# Edits to a minibinder against a dinitrogenase iron-molybdenum cofactor biosynthesis protein

The target is the dinitrogenase iron-molybdenum cofactor biosynthesis protein from Paenibacillaceae.

Target sequence: MEFQVAVASLDGVLINQHFGKNREFLIYRIQDNGEYELAERRELAAPCQSGQHHEDALVQAAKQLQDCSFVLVARIGPGAEKILAAHGIKAFEIYDRIDRAIDRLIQYLNGIKKKQESSTS

Starting binder sequence: NESRELGARIFRRRVADDEFFEELQEFVRELDAFIEESELEEEELRREIRRRLREFSEELARRFGEGLSEEEFRALRDFIFYLLYNFFLN

Every structure and change in binding described here is predicted, and none is measured.

Design 1. The starting binder is the first template, and F79R replaces a helix 4 phenylalanine that rests against target D11. The predicted effect is strongly positive. R79 only grazes D11, while binder L83 gains contact with D11, binder F11 loses it, and binder F87 reaches target Y95. A positive side chain probably suits this acidic spot better than an aromatic ring, although no salt bridge appears. This design becomes the template.

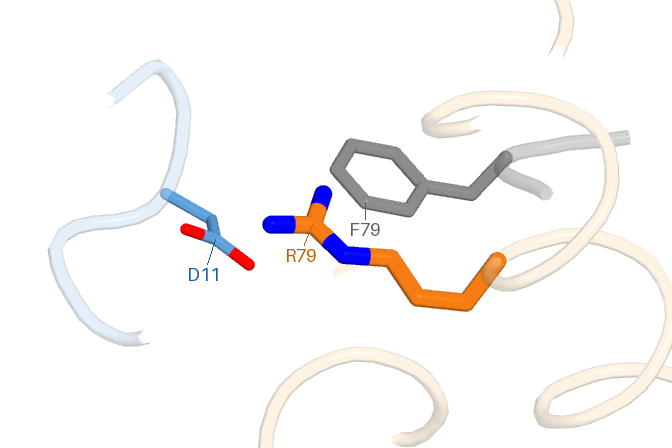
F79R beside target D11, with the old side chain in gray, the new one in orange and the target in blue. Dashes in these pictures mark polar contacts in a single prediction; some don't hold up in repeat predictions, and the text doesn't count them.

Design 2. R79N+F87P changes two positions in helix 4. R79 lightly touches target D11, and F87 lies against target N16, H18, A74, R75 and Y95, with a backbone hydrogen bond to H18. The pair has a large negative predicted effect, and the template stays. No reliable binding pose emerges. Proline removes a broadly engaged ring and tends to break helices, making it the likelier cause, though losing R79 may also matter.

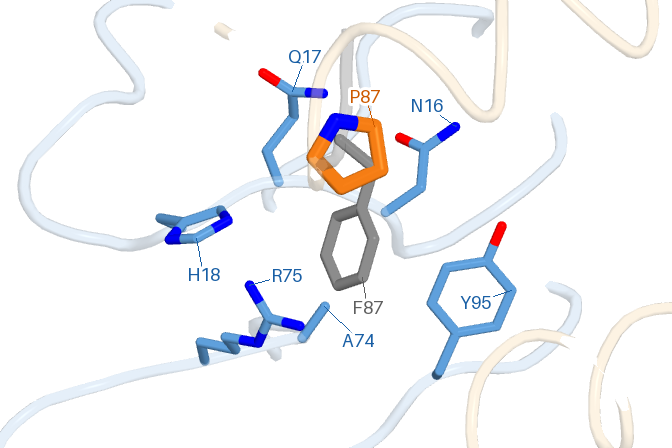
F87P, overlaid on the template's pose, with target N16, H18, A74, R75 and Y95.

Design 3. D17Y+F21Q alters a loop aspartate that brushes target R97 and a helix 2 phenylalanine that contacts target L14, D96, R97 and R100. The predicted effect is strongly negative, so neither edit is kept. The binder cannot be placed with confidence, leaving no new contacts to interpret. Glutamine may fit poorly where the ring was, or losing D17 may unsettle the start of helix 2, since aspartates often cap helices.

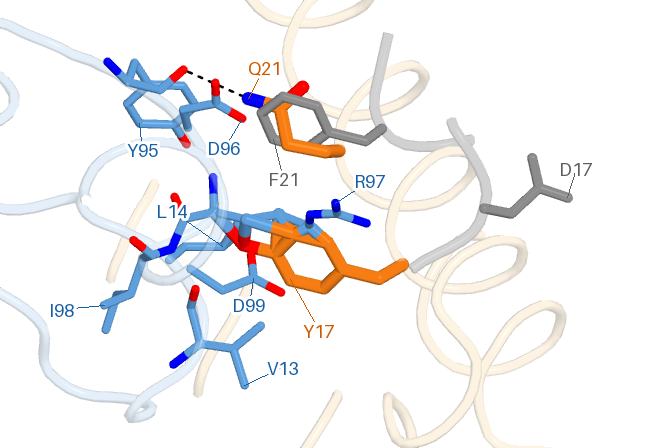
D17Y+F21Q near target L14, Y95, D96 and R97.

Design 4. E36D+F87Y shortens a helix 2 glutamate with no lasting target contact and adds a hydroxyl to the ring lying on target N16, H18, A74, R75 and Y95. Here the predicted effect is positive, and both edits enter the template. Y87 keeps the packing on N16, A74, R75 and Y95 but not the H18 contacts, and D36 has no steady partner in this model. Tyrosine may suit this partly polar patch, but the contacts do not explain the gain or show which edit provides it.

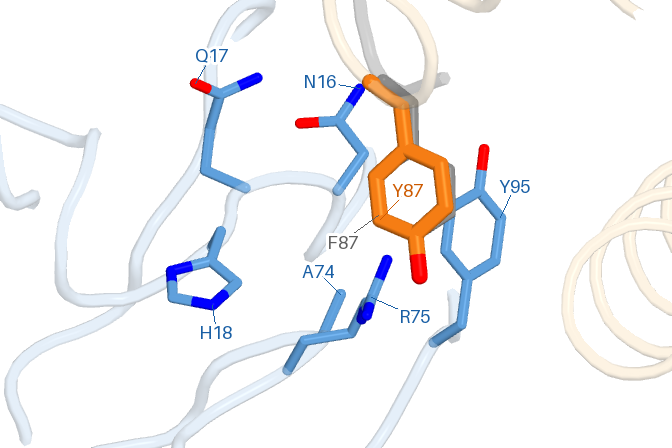
F87Y among target N16, H18, A74, R75 and Y95.

Design 5. F21A+L31N edits helix 2, removing the ring that meets target L14, D96, R97 and R100 and replacing a leucine with no steady target contact. The predicted effect is positive, making this the new template. A21 only skims D96, R97 and R100, and N31 remains unengaged. Binder D18 and E22 gain salt bridges to R100 and binder Q25 settles against target Y95, while binder Y87 leaves target N16. A smaller residue at 21 may give its polar neighbours room to engage, though the two edits are not tested separately.

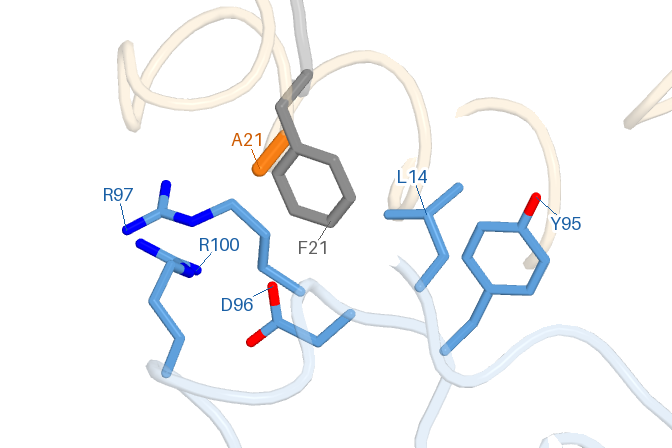
F21A with target L14, Y95, D96, R97 and R100.

Design 6. R12M+D32G replaces a helix 1 arginine lying on target V13 and a helix 2 aspartate that forms a salt bridge with target R75. Their predicted effect is strongly negative, and both are dropped. M12 still meets V13, but G32 has no lasting contact. Binder D18 also loses target R100, and binder Q25 loses target Y95. D32G is the likelier cause, since glycine both removes a charge pair and tends to loosen a helix.

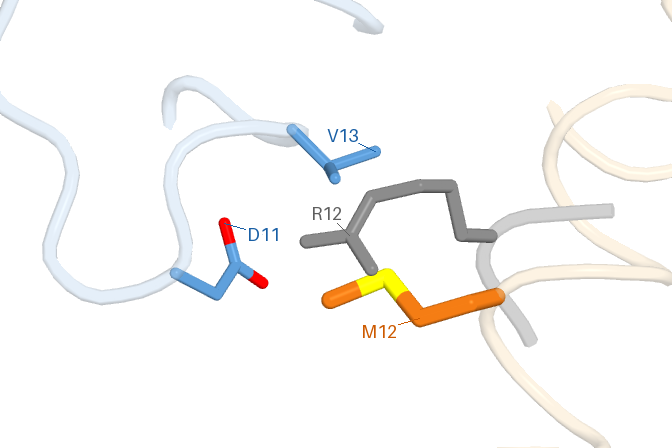
R12M next to target D11 and V13.

Design 7. In F11I+E22P, the outgoing residues are a helix 1 phenylalanine against target L14 and a helix 2 glutamate paired with target R100. A large negative predicted effect leaves the template as it is. The modelled complex is too uncertain to give contacts. Proline cannot form the salt bridge and may distort helix 2, while isoleucine may fill the ring's space poorly.

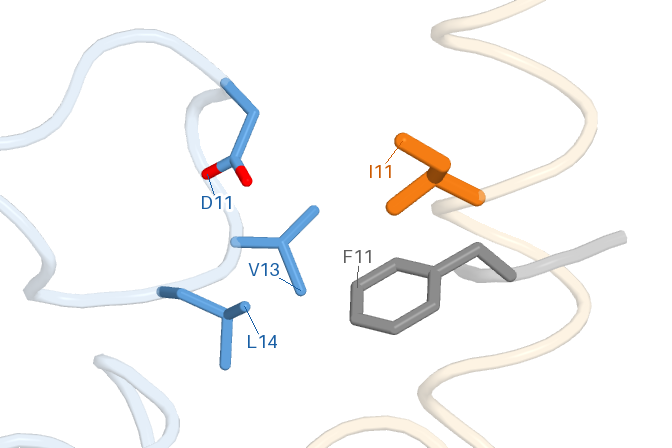
F11I near target D11, V13 and L14.

Design 8. R12W+D36W puts tryptophan in helices 1 and 2. R12 contacts target V13, and in the current template D36 forms a salt bridge with target R75. The predicted effect is strongly negative, and the edits are discarded. No dependable pose is found. Losing an acid beside R75 could be responsible, as could the bulk of either new ring.

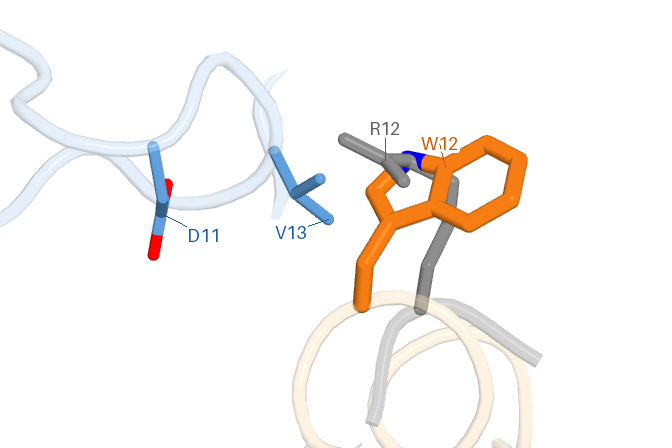
R12W with target D11 and V13.

Design 9. F11Y+L83I adds a hydroxyl to the ring on target L14 and reshapes the helix 4 leucine on target D11. Together they have a strongly negative predicted effect, so the template holds. Y11 now touches and hydrogen bonds to D11, and I83 meets target L10. Binder V15 moves against target D11, V13 and L14, binder R12 leaves V13, and binder V15 and A16 lose their backbone hydrogen bonds to target R97. Helix 1 appears to shift, gaining a new bond at the cost of its hold on R97.

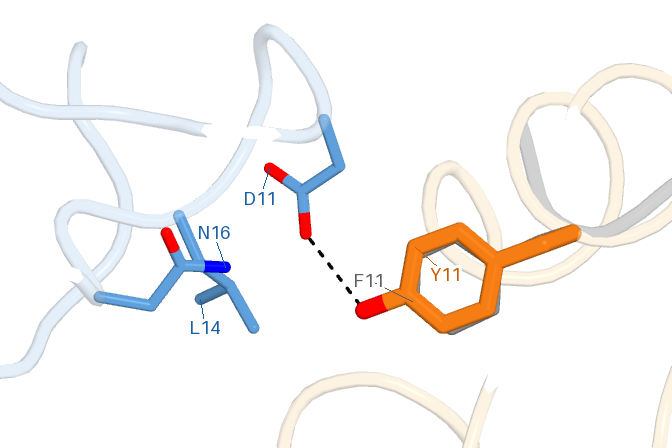
F11Y with target D11, L14 and N16, the template overlaid on the new pose.

Design 10. V28A+L84K changes two residues facing target Y95: V28 in helix 2 sits against it, and L84 in helix 4 just reaches it. The predicted effect is negative by a wide margin, and neither is retained. The binder has no trustworthy placement. Shrinking one nonpolar side chain and charging the other plausibly spoils the surface that receives Y95, or the packing between the binder's own helices.

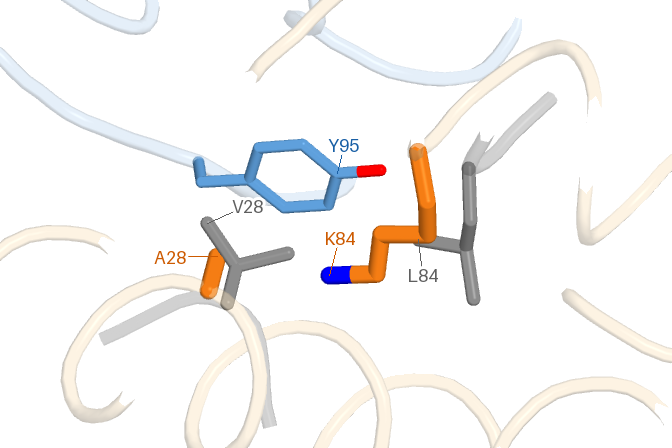
V28A+L84K around target Y95.

Design 11. D18T+Q25K edits the polar contacts of helix 2. D18 forms salt bridges with target R97 and R100. Q25 lies against target Y95 and D96, and hydrogen bonds to the Y95 backbone, D96 and R100. The predicted effect is negative, and the template is unchanged. T18 merely brushes R100. K25 keeps the packing and pairs with D96, but loses the hydrogen bonds to Y95 and R100 and brings positive charge near target R100 and R104. Lost bonds and repulsion probably outweigh the new salt bridge.

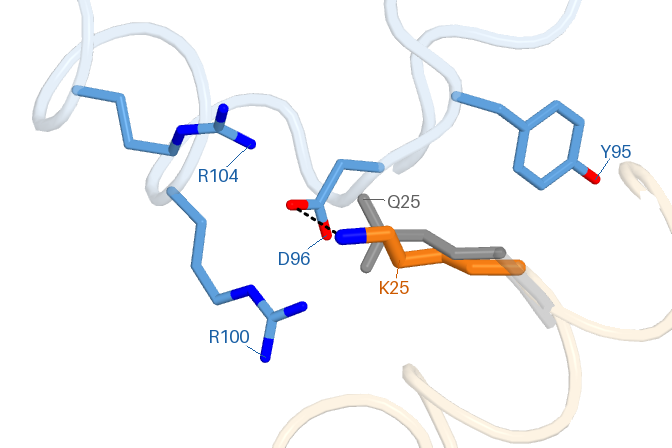
Q25K among target Y95, D96, R100 and R104.

Design 12. Y87R alone replaces the helix 4 tyrosine that covers target H18, A74, R75 and Y95. Its predicted effect is strongly negative, so tyrosine stays. R87 retains contact with only R75 and Y95, placing its charge beside that of R75. Binder Q25 and D32 lose packing contacts, although binder R12 gains a hydrogen bond to the backbone of target D11 and binder L84 meets Y95. Repulsion and the missing ring are the likely reasons.

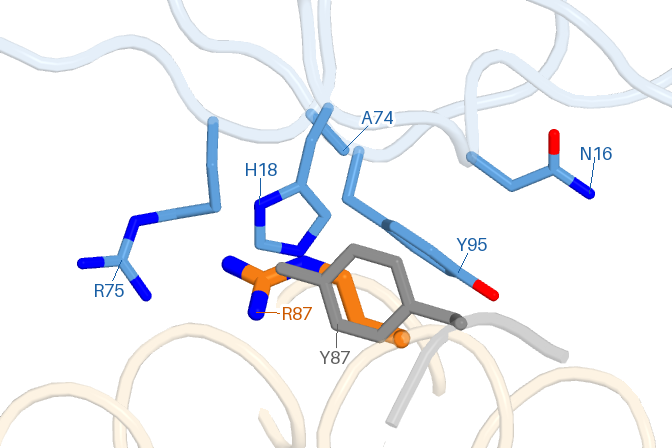
Y87R with target N16, H18, A74, R75 and Y95.

Design 13. V15E+D18E changes a helix 1 valine that holds target R97 through packing and a backbone hydrogen bond, and lengthens the aspartate bridging target R97 and R100. The predicted effect is large and negative, and the template carries on. There is no convincing pose, even though acids near arginines might seem favorable. Position 15 may need a nonpolar side chain, or the salt bridges at 18 may depend on aspartate's shorter reach.

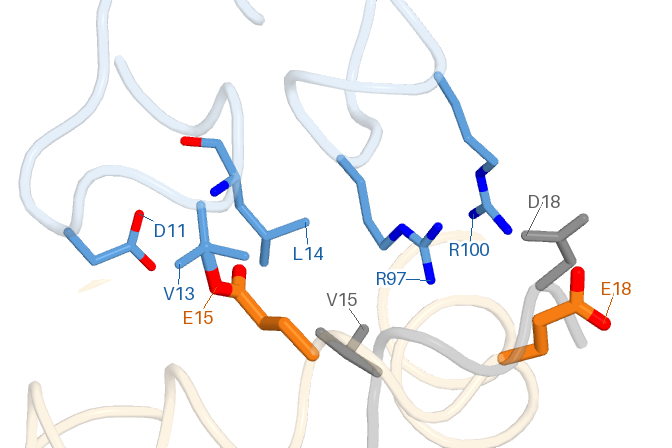
V15E+D18E near target D11, V13, L14, R97 and R100.

Design 14. A16E+Q25R replaces a helix 1 alanine whose backbone bonds to target R97, along with the glutamine that engages target Y95, D96 and R100. The pair's predicted effect is negative, and it is set aside. E16 keeps the backbone bond. R25 preserves the packing and the bond to the Y95 backbone, but loses the hydrogen bonds to D96 and R100 and sits close to target R100 and R104. As in design 11, positive charge at 25 looks unfavorable, though neither design isolates it.

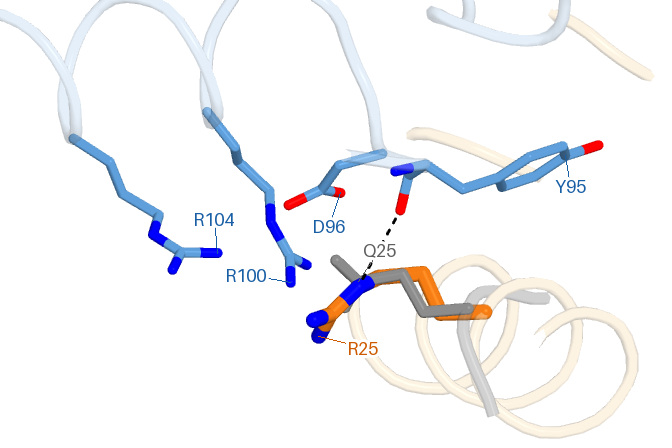
Q25R beside target Y95, D96, R100 and R104.

Design 15. L83V shortens the helix 4 leucine resting on target D11. The predicted effect is negative, so leucine remains. V83 makes only glancing contact with target L10, D11, N16 and Y95. Binder R12 gains a hydrogen bond to the D11 backbone and binder V15 meets target V13 and L14, but binder E22 loses its salt bridge to target R100. Leucine's reach and shape probably fit better than a beta-branched side chain, which also agrees with the isoleucine in design 9.

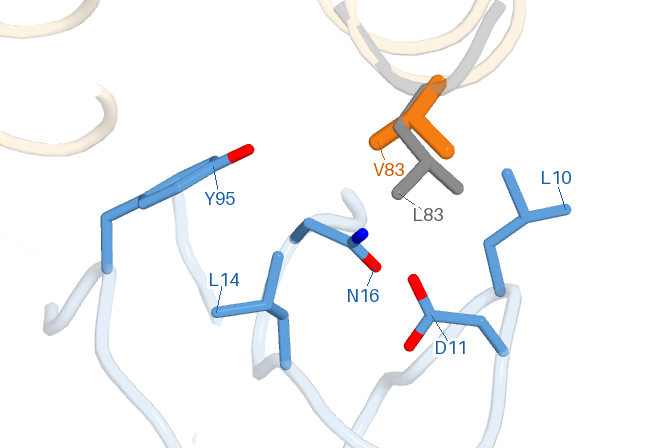
L83V among target L10, D11, L14, N16 and Y95.

Design 16. A16V enlarges the helix 1 alanine whose backbone hydrogen bonds to target R97. The predicted effect is roughly neutral, and the template keeps alanine. V16 makes the same bond, and binder Y87 regains contact with target N16. Because position 16 acts through its backbone, a modest change of side chain probably matters little.

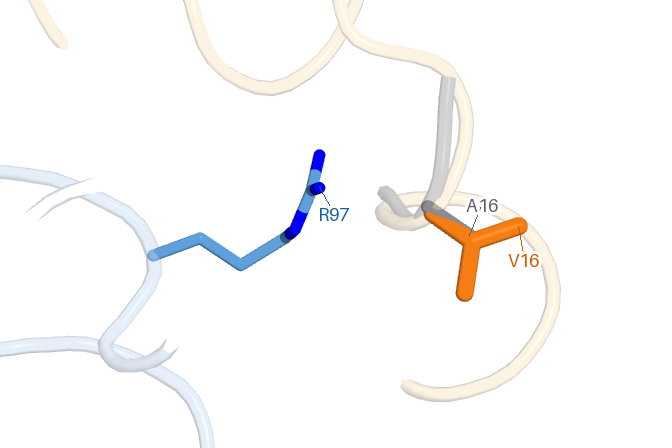
A16V next to target R97.

Design 17. A21Y+N86I puts a ring back where alanine skims target D96, R97 and R100, and replaces a helix 4 asparagine that touches target L10 and hydrogen bonds to target Q17. The predicted effect is strongly negative, and neither edit is adopted. Y21 lies against R97 and R100 and hydrogen bonds to R100, while I86 scarcely reaches Q17. Binder D18 and E22 lose their salt bridges to R100, and binder V15 trades its backbone bond to R97 for contact with target V13 and L14. The ring may displace the network seen in design 5, though the lost N86 contacts could also contribute.

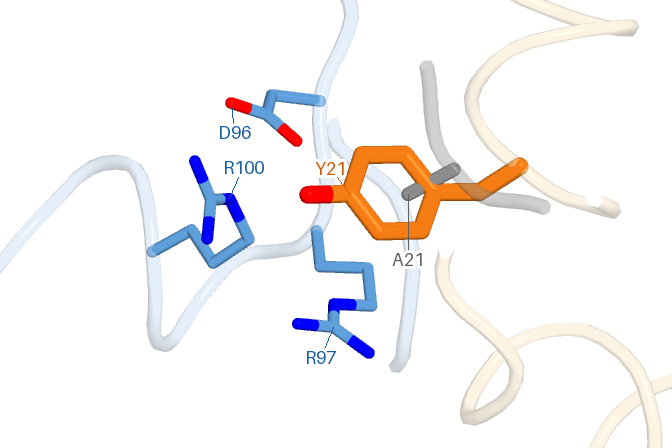
A21Y with target D96, R97 and R100.

The best design overall is design 5, which carries F21A+L31N+E36D+F79R+F87Y. Relative to the starting binder, the predicted effect is strongly positive, and the interface is modelled with confidence.

Final binder sequence: NESRELGARIFRRRVADDEFAEELQEFVRENDAFIDESELEEEELRREIRRRLREFSEELARRFGEGLSEEEFRALRDRIFYLLYNYFLN

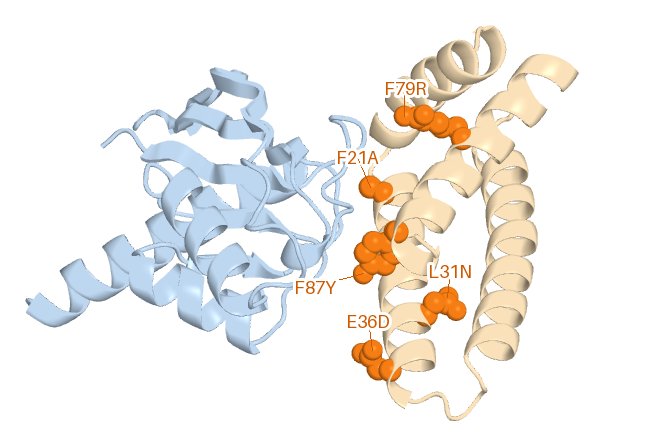
The whole final complex, with the target in pale blue, the binder in pale orange and side chains that differ from the start as orange spheres.

Against this target, the predictions favor an acidic helix 2 facing the target's arginines: binder D18 at R97 and R100, E22 at R100, and D32 and D36 at R75. On the same helix they favor a small residue at 21, a neutral hydrogen-bonding glutamine at 25, and nonpolar V28 against target Y95. Binder helix 1 supplies packing from F11 and R12 onto target L14 and V13, and backbone bonds from V15 and A16 to target R97, with valine tolerated at 16.

In binder helix 4, the predictions favor arginine over phenylalanine at 79 and leucine at 83, both near target D11, and an aromatic ring at 87 over target H18, A74, R75 and Y95. The best design also keeps binder Y82 and N86 on target L10, with N86 bonded to target Q17.

Single edits argue most directly against arginine at binder position 87 and valine at 83. Paired edits suggest also avoiding positive charge at 25, bulk at 21, added charge at 15 or 84, proline or glycine within the contacting helices, and loss of the acids that meet the target's arginines.